Antibody designs against an Enterobacter protein tyrosine phosphatase

Target phosphatase: MFRRILVICTGNICRSPAGERLLRRALPGVVVDSAGTLGITGYPADRMMQAVCEAGGISLDGHLSRPVTPSLMRVYDLLLAMEQSHISHLTALAPEARGKILLFSHWSENVSHKNINDPYGQNRQAFEQVFFQLEQAARAWAQHLRG

Starting antibody Fv, with each chain numbered sequentially and its residues marked VH or VL below: VH: QVQLQQSGADLVRPGASVKLSCTASGFTLTDYYIHWVKQRPEQGLEWIGRIDPGDGETKYAPKFQDKATLTADTSSNTAYLQLSSLTSEDTAVYYCGRNASHISWGQGTTLTVSS VL: DIVMTQSQKLMSTSVGDRVSITCKASQIIYGFLAWYQQKPGQSPKPLIYLALRRATGVPDRFTGSGSGTDFTLTINNVQSDDLADYFCLQDKNDPPTFGAGTKLELK

The two are predicted to dock like this:
Amino acid sequence: MFRRILVICTGNICRSPAGERLLRRALPGVVVDSAGTLGITGYPADRMMQAVCEAGGISLDGHLSRPVTPSLMRVYDLLLAMEQSHISHLTALAPEARGKILLFSHWSENVSHKNINDPYGQNRQAFEQVFFQLEQAARAWAQHLRG
Amino acid sequence: QVQLQQSGADLVRPGASVKLSCTASGFTLTDYYIHWVKQRPEQGLEWIGRIDPGDGETKYAPKFQDKATLTADTSSNTAYLQLSSLTSEDTAVYYCGRNASHISWGQGTTLTVSS
Amino acid sequence: DIVMTQSQKLMSTSVGDRVSITCKASQIIYGFLAWYQQKPGQSPKPLIYLALRRATGVPDRFTGSGSGTDFTLTINNVQSDDLADYFCLQDKNDPPTFGAGTKLELK
Repeated sequence: MFRRILVICTGNICRSPAGERLLRRALPGVVVDSAGTLGITGYPADRMMQAVCEAGGISLDGHLSRPVTPSLMRVYDLLLAMEQSHISHLTALAPEARGKILLFSHWSENVSHKNINDPYGQNRQAFEQVFFQLEQAARAWAQHLRG
Repeated sequence: QVQLQQSGADLVRPGASVKLSCTASGFTLTDYYIHWVKQRPEQGLEWIGRIDPGDGETKYAPKFQDKATLTADTSSNTAYLQLSSLTSEDTAVYYCGRNASHISWGQGTTLTVSS
Repeated sequence: DIVMTQSQKLMSTSVGDRVSITCKASQIIYGFLAWYQQKPGQSPKPLIYLALRRATGVPDRFTGSGSGTDFTLTINNVQSDDLADYFCLQDKNDPPTFGAGTKLELK
């Protein structure tokens, strides 16, 4: 069973912090962390994502962004990315990790495609849609892993 | 391609009201905040406010709270800035902008308030 | 309101030079800062967002740096097409606020 999961988006301020906290809640006993393909060390989560998560019962307090590195990728059993472009980036960064990189939405049902789009700078509705997608995907992982 | 087409230059009298338009193409207005800014040569750029066209929610800078009204018509993919009780201080170029990772601006509308 | 200060109002340069334009926030904004270029008679064009990231289509001779309160836009190998006004904008807190701008002109 997976013991450590890394959630990855571009900036590590919107999607992956929310995905991290949602998945951590859904998988008690699993270490869940996040990083960004272009993450800058030390940024708090986006203020709109914080507001939307809080309304959905999830705190992003204490989150600080960071870049993904090959050494970081080696620490985790599973890497969950938001878009196909992230998978391509991570594979180029550490080709040996290809077999443990999946989309965060891998088990999501009833979607036309599985990318979770970046809401940064958009309105509350865009963030709420992304939060819903992340919540559904985290629930699907918990059901699949029974755990 | 993302474009914001603003209404043409306008000349109005003091005390009147004016409604400036900003029509979006290449994207759906309801997915983005639309910002409005005022620019005068020696005062630089001033943020007027923003609207969420999806639900009509607005936020204004305090200076513009009683001057500006932001609206949107999603059926025409158009945002509007209404300015009331015009004075010479309202003579400026007004820009609308779509907010995503950064703001993409329209071409601007020159408003002249003259007696 | 967060005051954004661009202490250099006018900078003179030559083609090929390296120029640094600064912007200082009155309180910590982390990296929630953007840079815009504006040429006479034109709308602002995005250059940098989140302090460090280039907007689509922006040449790599434009780089952003800084975090917290002190930010810099650096233009390497200045071209004649780079002669414009440059503004910073913070979006950490409402209302978003702009710097007064720095005009870059040719010697």

Every structure and binding outcome here is computed, not measured.

1. What happens with VH Ala100Ser in CDR-H3 and VL Gly31Ile in CDR-L1? The alanine grazes target Tyr120 and Gly121, and the glycine grazes target Tyr43. Prediction: The pair is predicted to be very harmful, and the starting design remains the current lead. No reliable bound structure emerges. One of these small residues may occupy a space too tight for its replacement.

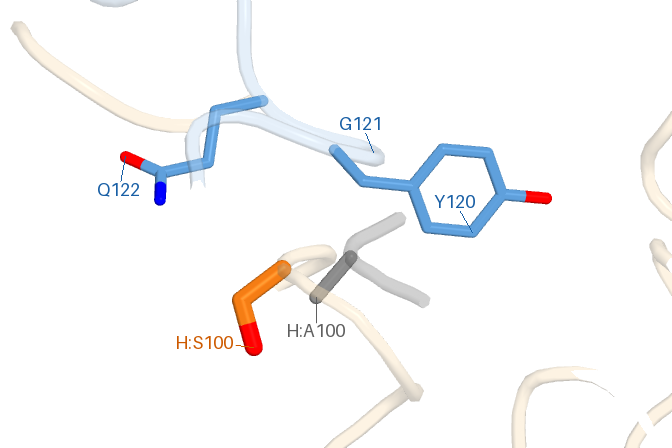
VH Ala100Ser near target Tyr120, Gly121 and Gln122, with the old side chain gray, the new one orange and target residues blue. The close-ups each come from a single predicted structure, whose polar contacts are dashed; the text follows the consensus of the predictions, so the two can differ.

2. What if the same two lightly touching positions become aromatic, through VH Ala100Phe and VL Gly31Phe? Prediction: This design is also predicted to be very harmful, with no dependable placement on the target. Both designs so far replace VL Gly31 with something bulky, so crowding near target Tyr43 is plausible, though neither isolates that change.

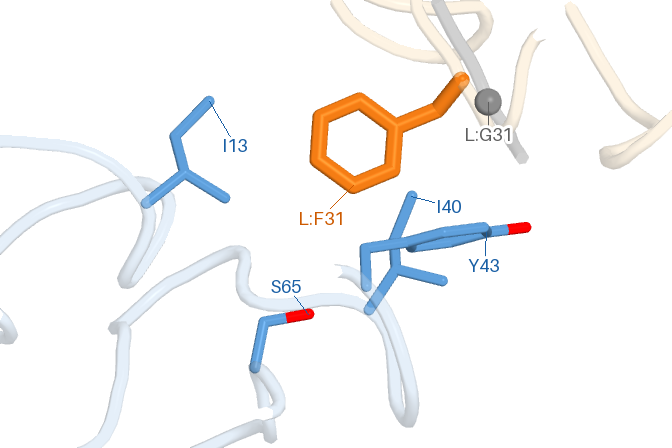
VL Gly31Phe with target Ile13, Ile40, Tyr43 and Ser65.

3. How do VH Gly54Asn in CDR-H2 and VL Lys92Asp in CDR-L3 fare? The glycine scarcely reaches target Gln125, and the lysine's backbone hydrogen-bonds to target Arg47. Prediction: The replacements are predicted to be helpful, and this design becomes the current lead. The asparagine rests against Gln125 and hydrogen-bonds to it, while the aspartate keeps the backbone bond and adds a salt bridge to Arg47. The gain may reflect the new polar contact, the removal of a positive charge beside an arginine, or both.

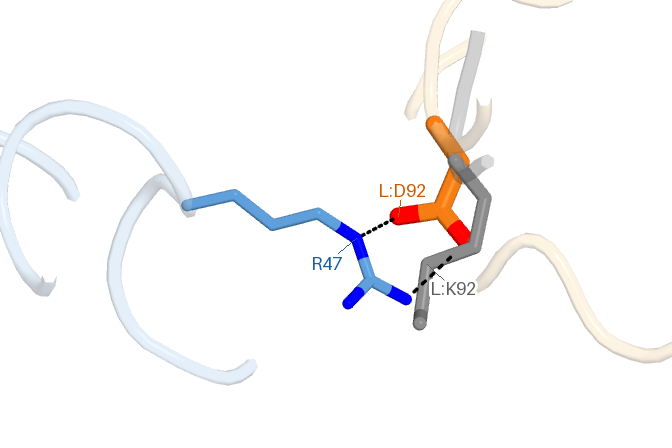
VL Lys92Asp beside target Arg47.

4. What follows from VH Tyr32Leu in CDR-H1 and VH Asn54Thr? The tyrosine lies against target Gln122, and the asparagine bonds to target Gln125. Prediction: The combination is predicted to be severely harmful. Leucine still meets Gln122, but threonine only brushes target Asn123 and Gln125, and VH Thr30 and VH Asp31 lose their hydrogen bonds to those residues. The shorter side chains probably support this polar patch less well.

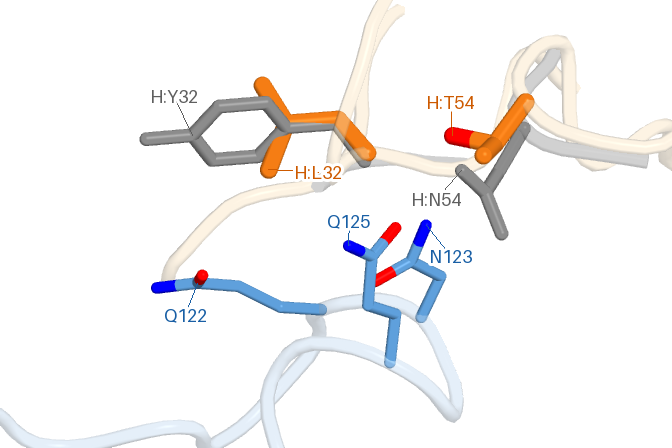
VH Asn54Thr and VH Tyr32Leu with target Gln122, Asn123 and Gln125.

5. What if VH Tyr32Leu is paired with VL Leu50Gly in CDR-L2? The tyrosine contacts target Gln122, while VL Leu50 nestles against target Ile13 and Tyr120. Prediction: A very harmful effect is predicted, and the complex has no trustworthy arrangement. Glycine presumably leaves a gap at a hydrophobic contact, although the VH replacement shared with the previous design could also be responsible.

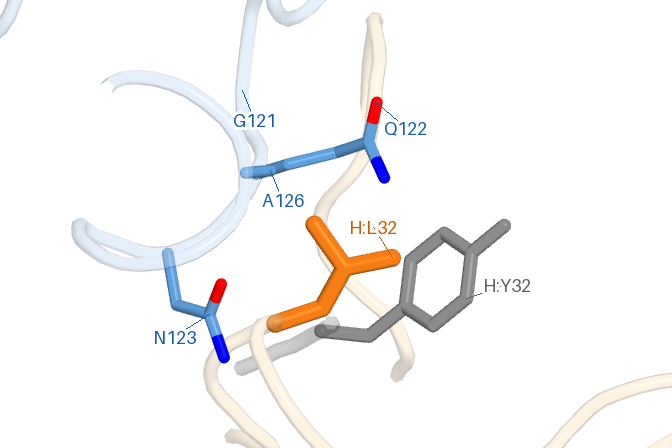
VH Tyr32Leu, overlaid on the earlier design's pose, with target Gly121, Gln122, Asn123 and Ala126.

6. How does the interface respond to VH Thr30Phe in CDR-H1 and VL Tyr30Glu in CDR-L1? The threonine's backbone bonds to target Asn123, and the tyrosine covers target Tyr43 and Pro44. Prediction: These changes are predicted to be very harmful. Phenylalanine keeps the backbone bond and leans on target Gln125, which loses its bond to VH Asp31. Glutamate retains only the Pro44 contact. A charged side chain may be a poor substitute for a ring against this surface, and the phenylalanine may disturb the bonding around Gln125.

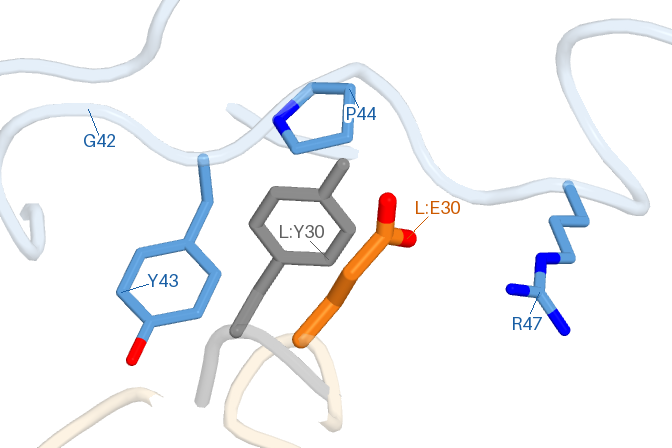
VL Tyr30Glu with target Gly42, Tyr43, Pro44 and Arg47.

7. What do VH Ala100His and VH Ser101Lys do in CDR-H3? The alanine skims target Tyr120, Gly121 and Gln122, and the serine shares a backbone-to-backbone hydrogen bond with Tyr120. Prediction: Together they are predicted to be helpful, and both join the current lead. Histidine bonds to the backbone of target Asp118 and rests on Gln122. Lysine keeps the Tyr120 bond and lies against Asp118, while VH Asp31 gains contact with target Ala126. Longer polar side chains seem to reach more of this target loop, whose aspartate may welcome a nearby positive charge.

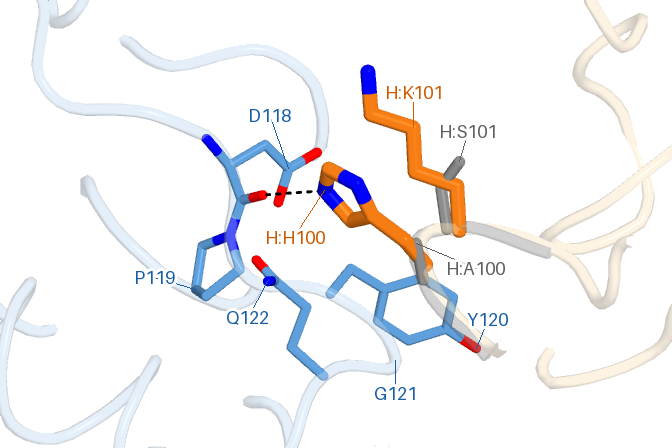
VH Ala100His and VH Ser101Lys along the target loop from Asp118 to Gln122.

8. What comes of VH Tyr33Arg in CDR-H1 and VL Asp92Trp? The tyrosine touches target Met48, Gln122 and Asn123, and the aspartate makes a salt bridge and a backbone bond with target Arg47. Prediction: The design is predicted to be harmless but no better, so the current lead stays. The new arginine contacts only Asn123, and VH Asp31 loses contacts. Tryptophan keeps the backbone bond and spreads over target Pro44 and Arg47, while VL Asn93 gains a bond to Arg47. Gains in VL may offset losses in VH.

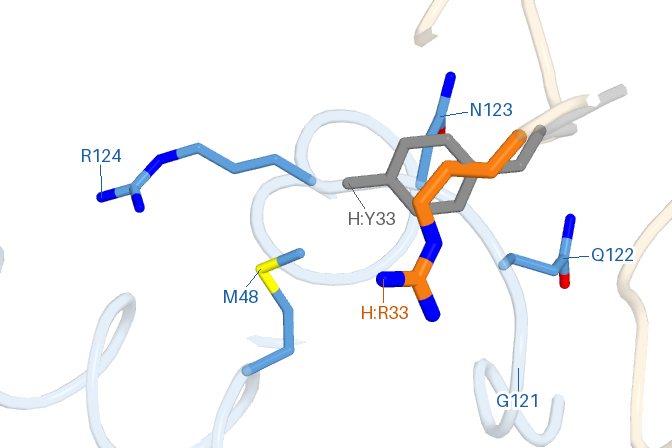
VH Tyr33Arg with target Met48, Gln122, Asn123 and Arg124.

9. What about VH Asn54Tyr with VL Arg53Lys in CDR-L2? The asparagine bonds to target Gln125, and the arginine rests on target Thr10. Prediction: This pair is predicted to be neutral and is not carried forward. Tyrosine lies against Gln125 without the hydrogen bond, and lysine meets target Leu38. VH Asp31 lets go of target Gln125 and Ala126, a loss that the new packing perhaps balances.

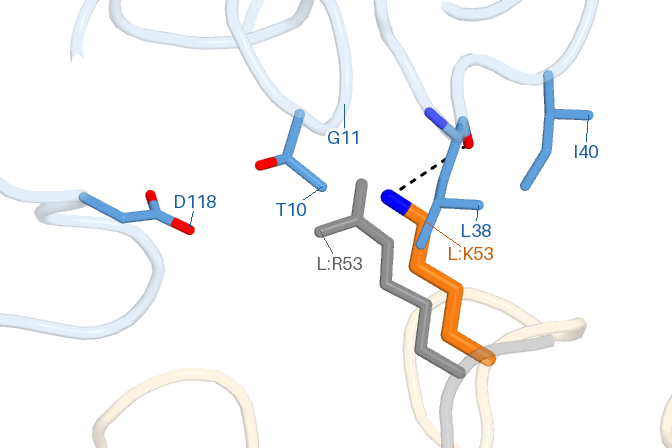
VL Arg53Lys with target Thr10, Leu38, Ile40 and Asp118.

10. What is the effect of VH Asn54Gly and VL Tyr30Gly? The asparagine bonds to target Gln125, and the tyrosine sits against target Tyr43 and Pro44. Prediction: Removing these side chains is predicted to be harmful. VH Gly54 has no lasting contact and VL Gly30 only grazes Tyr43. A new backbone bond from VL Gly68 to Tyr43 apparently cannot make up for the missing amide and ring.

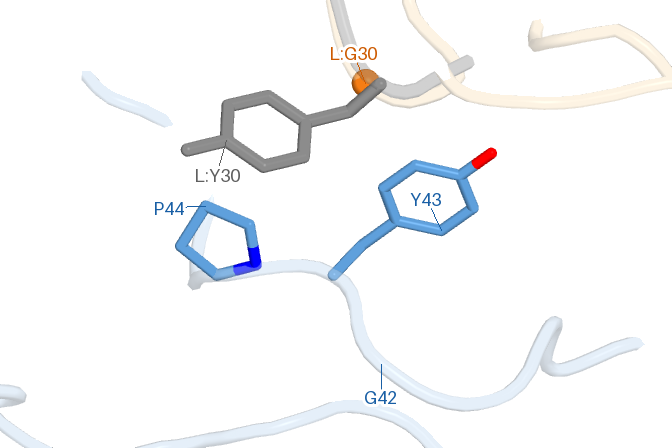
VL Tyr30Gly beside target Gly42, Tyr43 and Pro44.

11. How do VH Asp31Thr in CDR-H1 and VH Asn99Leu in CDR-H3 compare with the current lead? The aspartate bonds to target Gln125, touches Ala126 and uses its backbone to hold Gln122 and Asn123. The asparagine bonds to the backbone of target Gly121. Prediction: They are predicted to be harmful. Threonine keeps only the Asn123 bond, and leucine finds no stable partner. VH His100 also loses its contacts, although VH Lys101 gains a salt bridge to target Asp118. Less polar side chains probably suit this hydrogen-bonded region poorly.

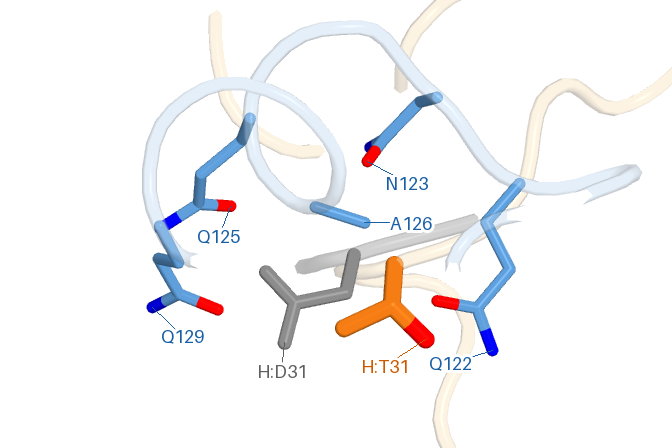
VH Asp31Thr with target Gln122, Asn123, Gln125, Ala126 and Gln129.

12. What changes with VL Arg53Tyr and VL Asp92Ser? The arginine touches target Thr10, and the aspartate pairs with target Arg47. Prediction: The replacements are predicted to be harmless, with no gain to displace the current lead. Tyrosine contacts target Thr10 and Leu38, while serine keeps the backbone bond to Arg47 without the salt bridge. VL Asp91 loses a bond to target Tyr120. As in design 8, the salt bridge looks dispensable, at least when other packing is added.

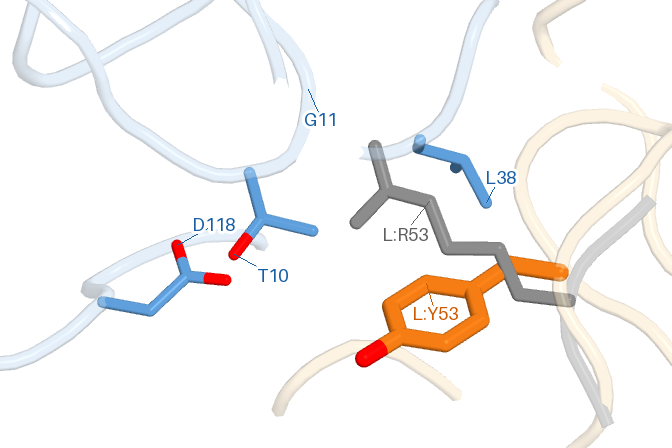
VL Arg53Tyr with target Thr10, Gly11, Leu38 and Asp118.

13. How does CDR-H3 take VH Asn99Glu and VH His100Ser? The asparagine bonds to the backbone of target Gly121, and the histidine to that of target Asp118 while touching Gln122. Prediction: The result is predicted to be very harmful. Glutamate touches Gly121 without bonding, serine merely skims the loop, and VH Asp31 loses its backbone bonds to target Gln122 and Asn123. Losing the histidine's reach and adding negative charge near an acidic loop may both contribute.

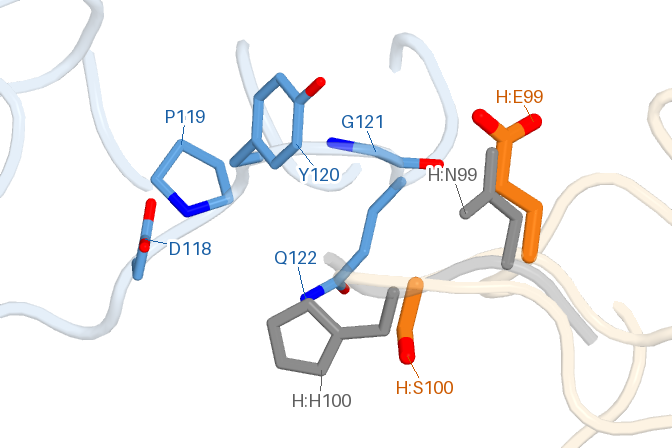
VH His100Ser and VH Asn99Glu beside target Asp118 through Gln122.

14. What do VH Tyr33Trp and VH Asn54Lys bring? The tyrosine lies against target Met48, Gln122 and Asn123, and the asparagine bonds to target Gln125. Prediction: A harmful effect is predicted. Tryptophan adds a bond to the Gln122 backbone but leaves Met48, and lysine touches Gln125 without bonding. Contacts from VH Asp31 to target Ala126 and VL Asp91 to target Tyr120 also disappear, suggesting that the larger residues shift the wider fit.

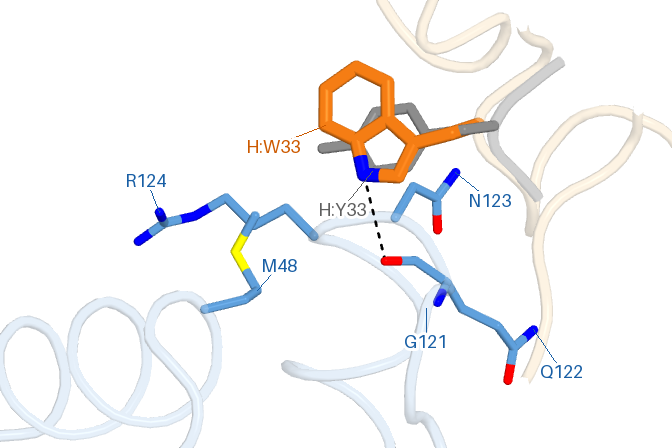
VH Tyr33Trp with target Met48, Gly121, Gln122 and Asn123.

15. What results from VH Asp31Asn and VL Arg53Val? The aspartate engages target Gln122, Asn123, Gln125 and Ala126, and the arginine touches target Thr10. Prediction: This design is predicted to be helpful and becomes the current lead. Asparagine keeps the aspartate's contacts and adds a hydrogen bond to target Gln129. Valine settles against target Leu38. VL Leu50 gains contact with target Tyr43 as VL Tyr30 loses it, and VH Asn99 gives up its bond to target Gly121. An amide can both donate and accept hydrogen bonds, which may suit the glutamines, while valine offers Leu38 a hydrophobic partner.

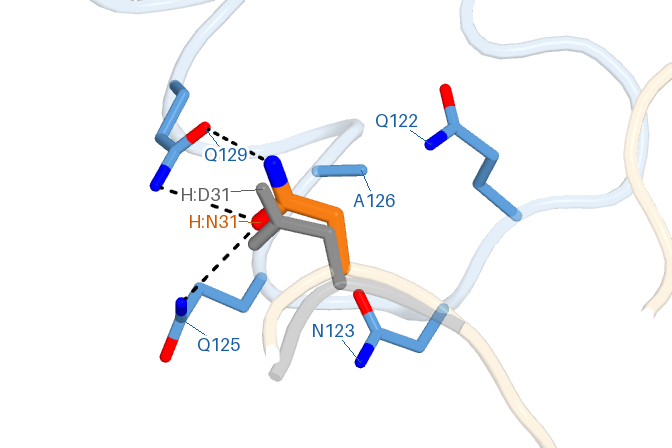
VH Asp31Asn with target Gln122, Asn123, Gln125, Ala126 and Gln129.

16. Where do VH Asn54Met and VL Leu50Pro take the design? The asparagine bonds to target Gln125. The leucine contacts target Ile13, Tyr43 and Tyr120, and its backbone bonds to Tyr43. Prediction: The pair is predicted to be harmful. Methionine only rests against Gln125, and proline keeps just the Tyr120 contact. Proline lacks both leucine's reach and a backbone NH, which could explain the lost contacts, though the methionine may share in the cost.

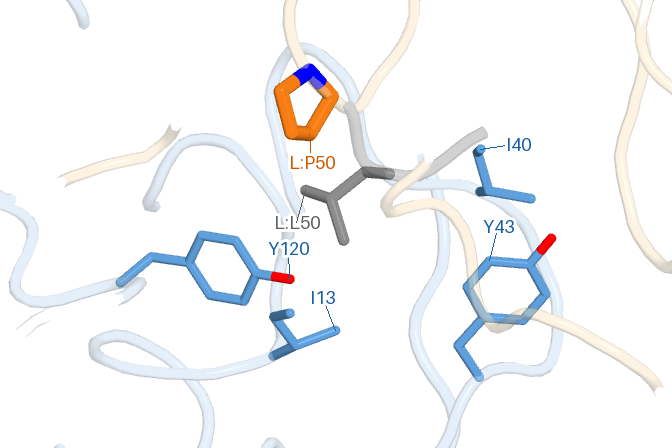
VL Leu50Pro with target Ile13, Ile40, Tyr43 and Tyr120.

17. How do VH Asp52Thr in CDR-H2 and VL Phe32Tyr in CDR-L1 perform? The aspartate hydrogen-bonds to target Asn123, and the phenylalanine sits against target Tyr43, Pro44 and Tyr120. Prediction: They are predicted to be harmful, leaving the current lead in place. Tyrosine gains bonds to the backbones of target Pro44 and Asp46. Threonine touches Asn123 without bonding, however, and VH Asn31 loses its bonds to target Gln122 and Gln125. The disturbed VH network seems to outweigh what the new VL hydroxyl adds.

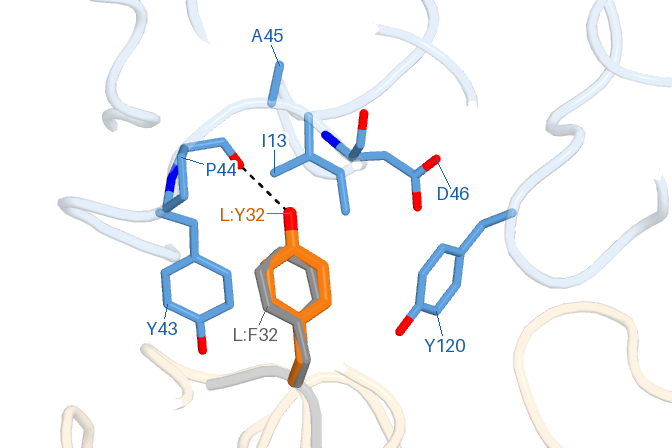
VL Phe32Tyr with target Ile13, Tyr43, Pro44, Asp46 and Tyr120.

The best overall is design 15, which has a confidently modelled interface and is predicted to bind far better than the start. It carries VH Asp31Asn, Gly54Asn, Ala100His and Ser101Lys, together with VL Arg53Val and Lys92Asp.

Final sequence: VH: QVQLQQSGADLVRPGASVKLSCTASGFTLTNYYIHWVKQRPEQGLEWIGRIDPNDGETKYAPKFQDKATLTADTSSNTAYLQLSSLTSEDTAVYYCGRNHKHISWGQGTTLTVSS VL: DIVMTQSQKLMSTSVGDRVSITCKASQIIYGFLAWYQQKPGQSPKPLIYLALVRATGVPDRFTGSGSGTDFTLTINNVQSDDLADYFCLQDDNDPPTFGAGTKLELK

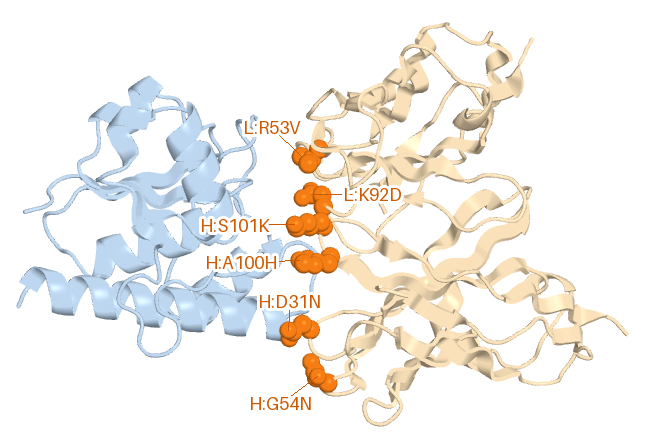
The whole final complex, with the target pale blue, the binder pale orange and side chains that differ from the start as orange spheres.

What does this target want from a binder? Along target Asp118 to Gln129, the predictions favor polar side chains placed to hydrogen-bond: VH Asn31 and Asn54 for the helical glutamines, VH Asp52 for Asn123, and VH His100, with VH Lys101 alongside, for Asp118. VH Tyr32 and Tyr33 add aromatic packing around target Gln122, and VH Asn99 fits against target Gly121. Over target Ile13, Tyr43, Pro44 and Tyr120, the predictions favor the aromatic and hydrophobic surfaces of VL Tyr30, Phe32 and Leu50.

VL positions 53 and 92 appear more tolerant. The best design puts valine by target Leu38 and aspartate by target Arg47, though uncharged residues also seem acceptable at VL position 92. The predictions disfavor designs that enlarge VL Gly31, remove the rings of VH Tyr32 or VL Tyr30, shorten VL Leu50, or replace VH Asp52 or VH Asn99. Because every replacement comes in a pair, each preference for a single position remains an inference.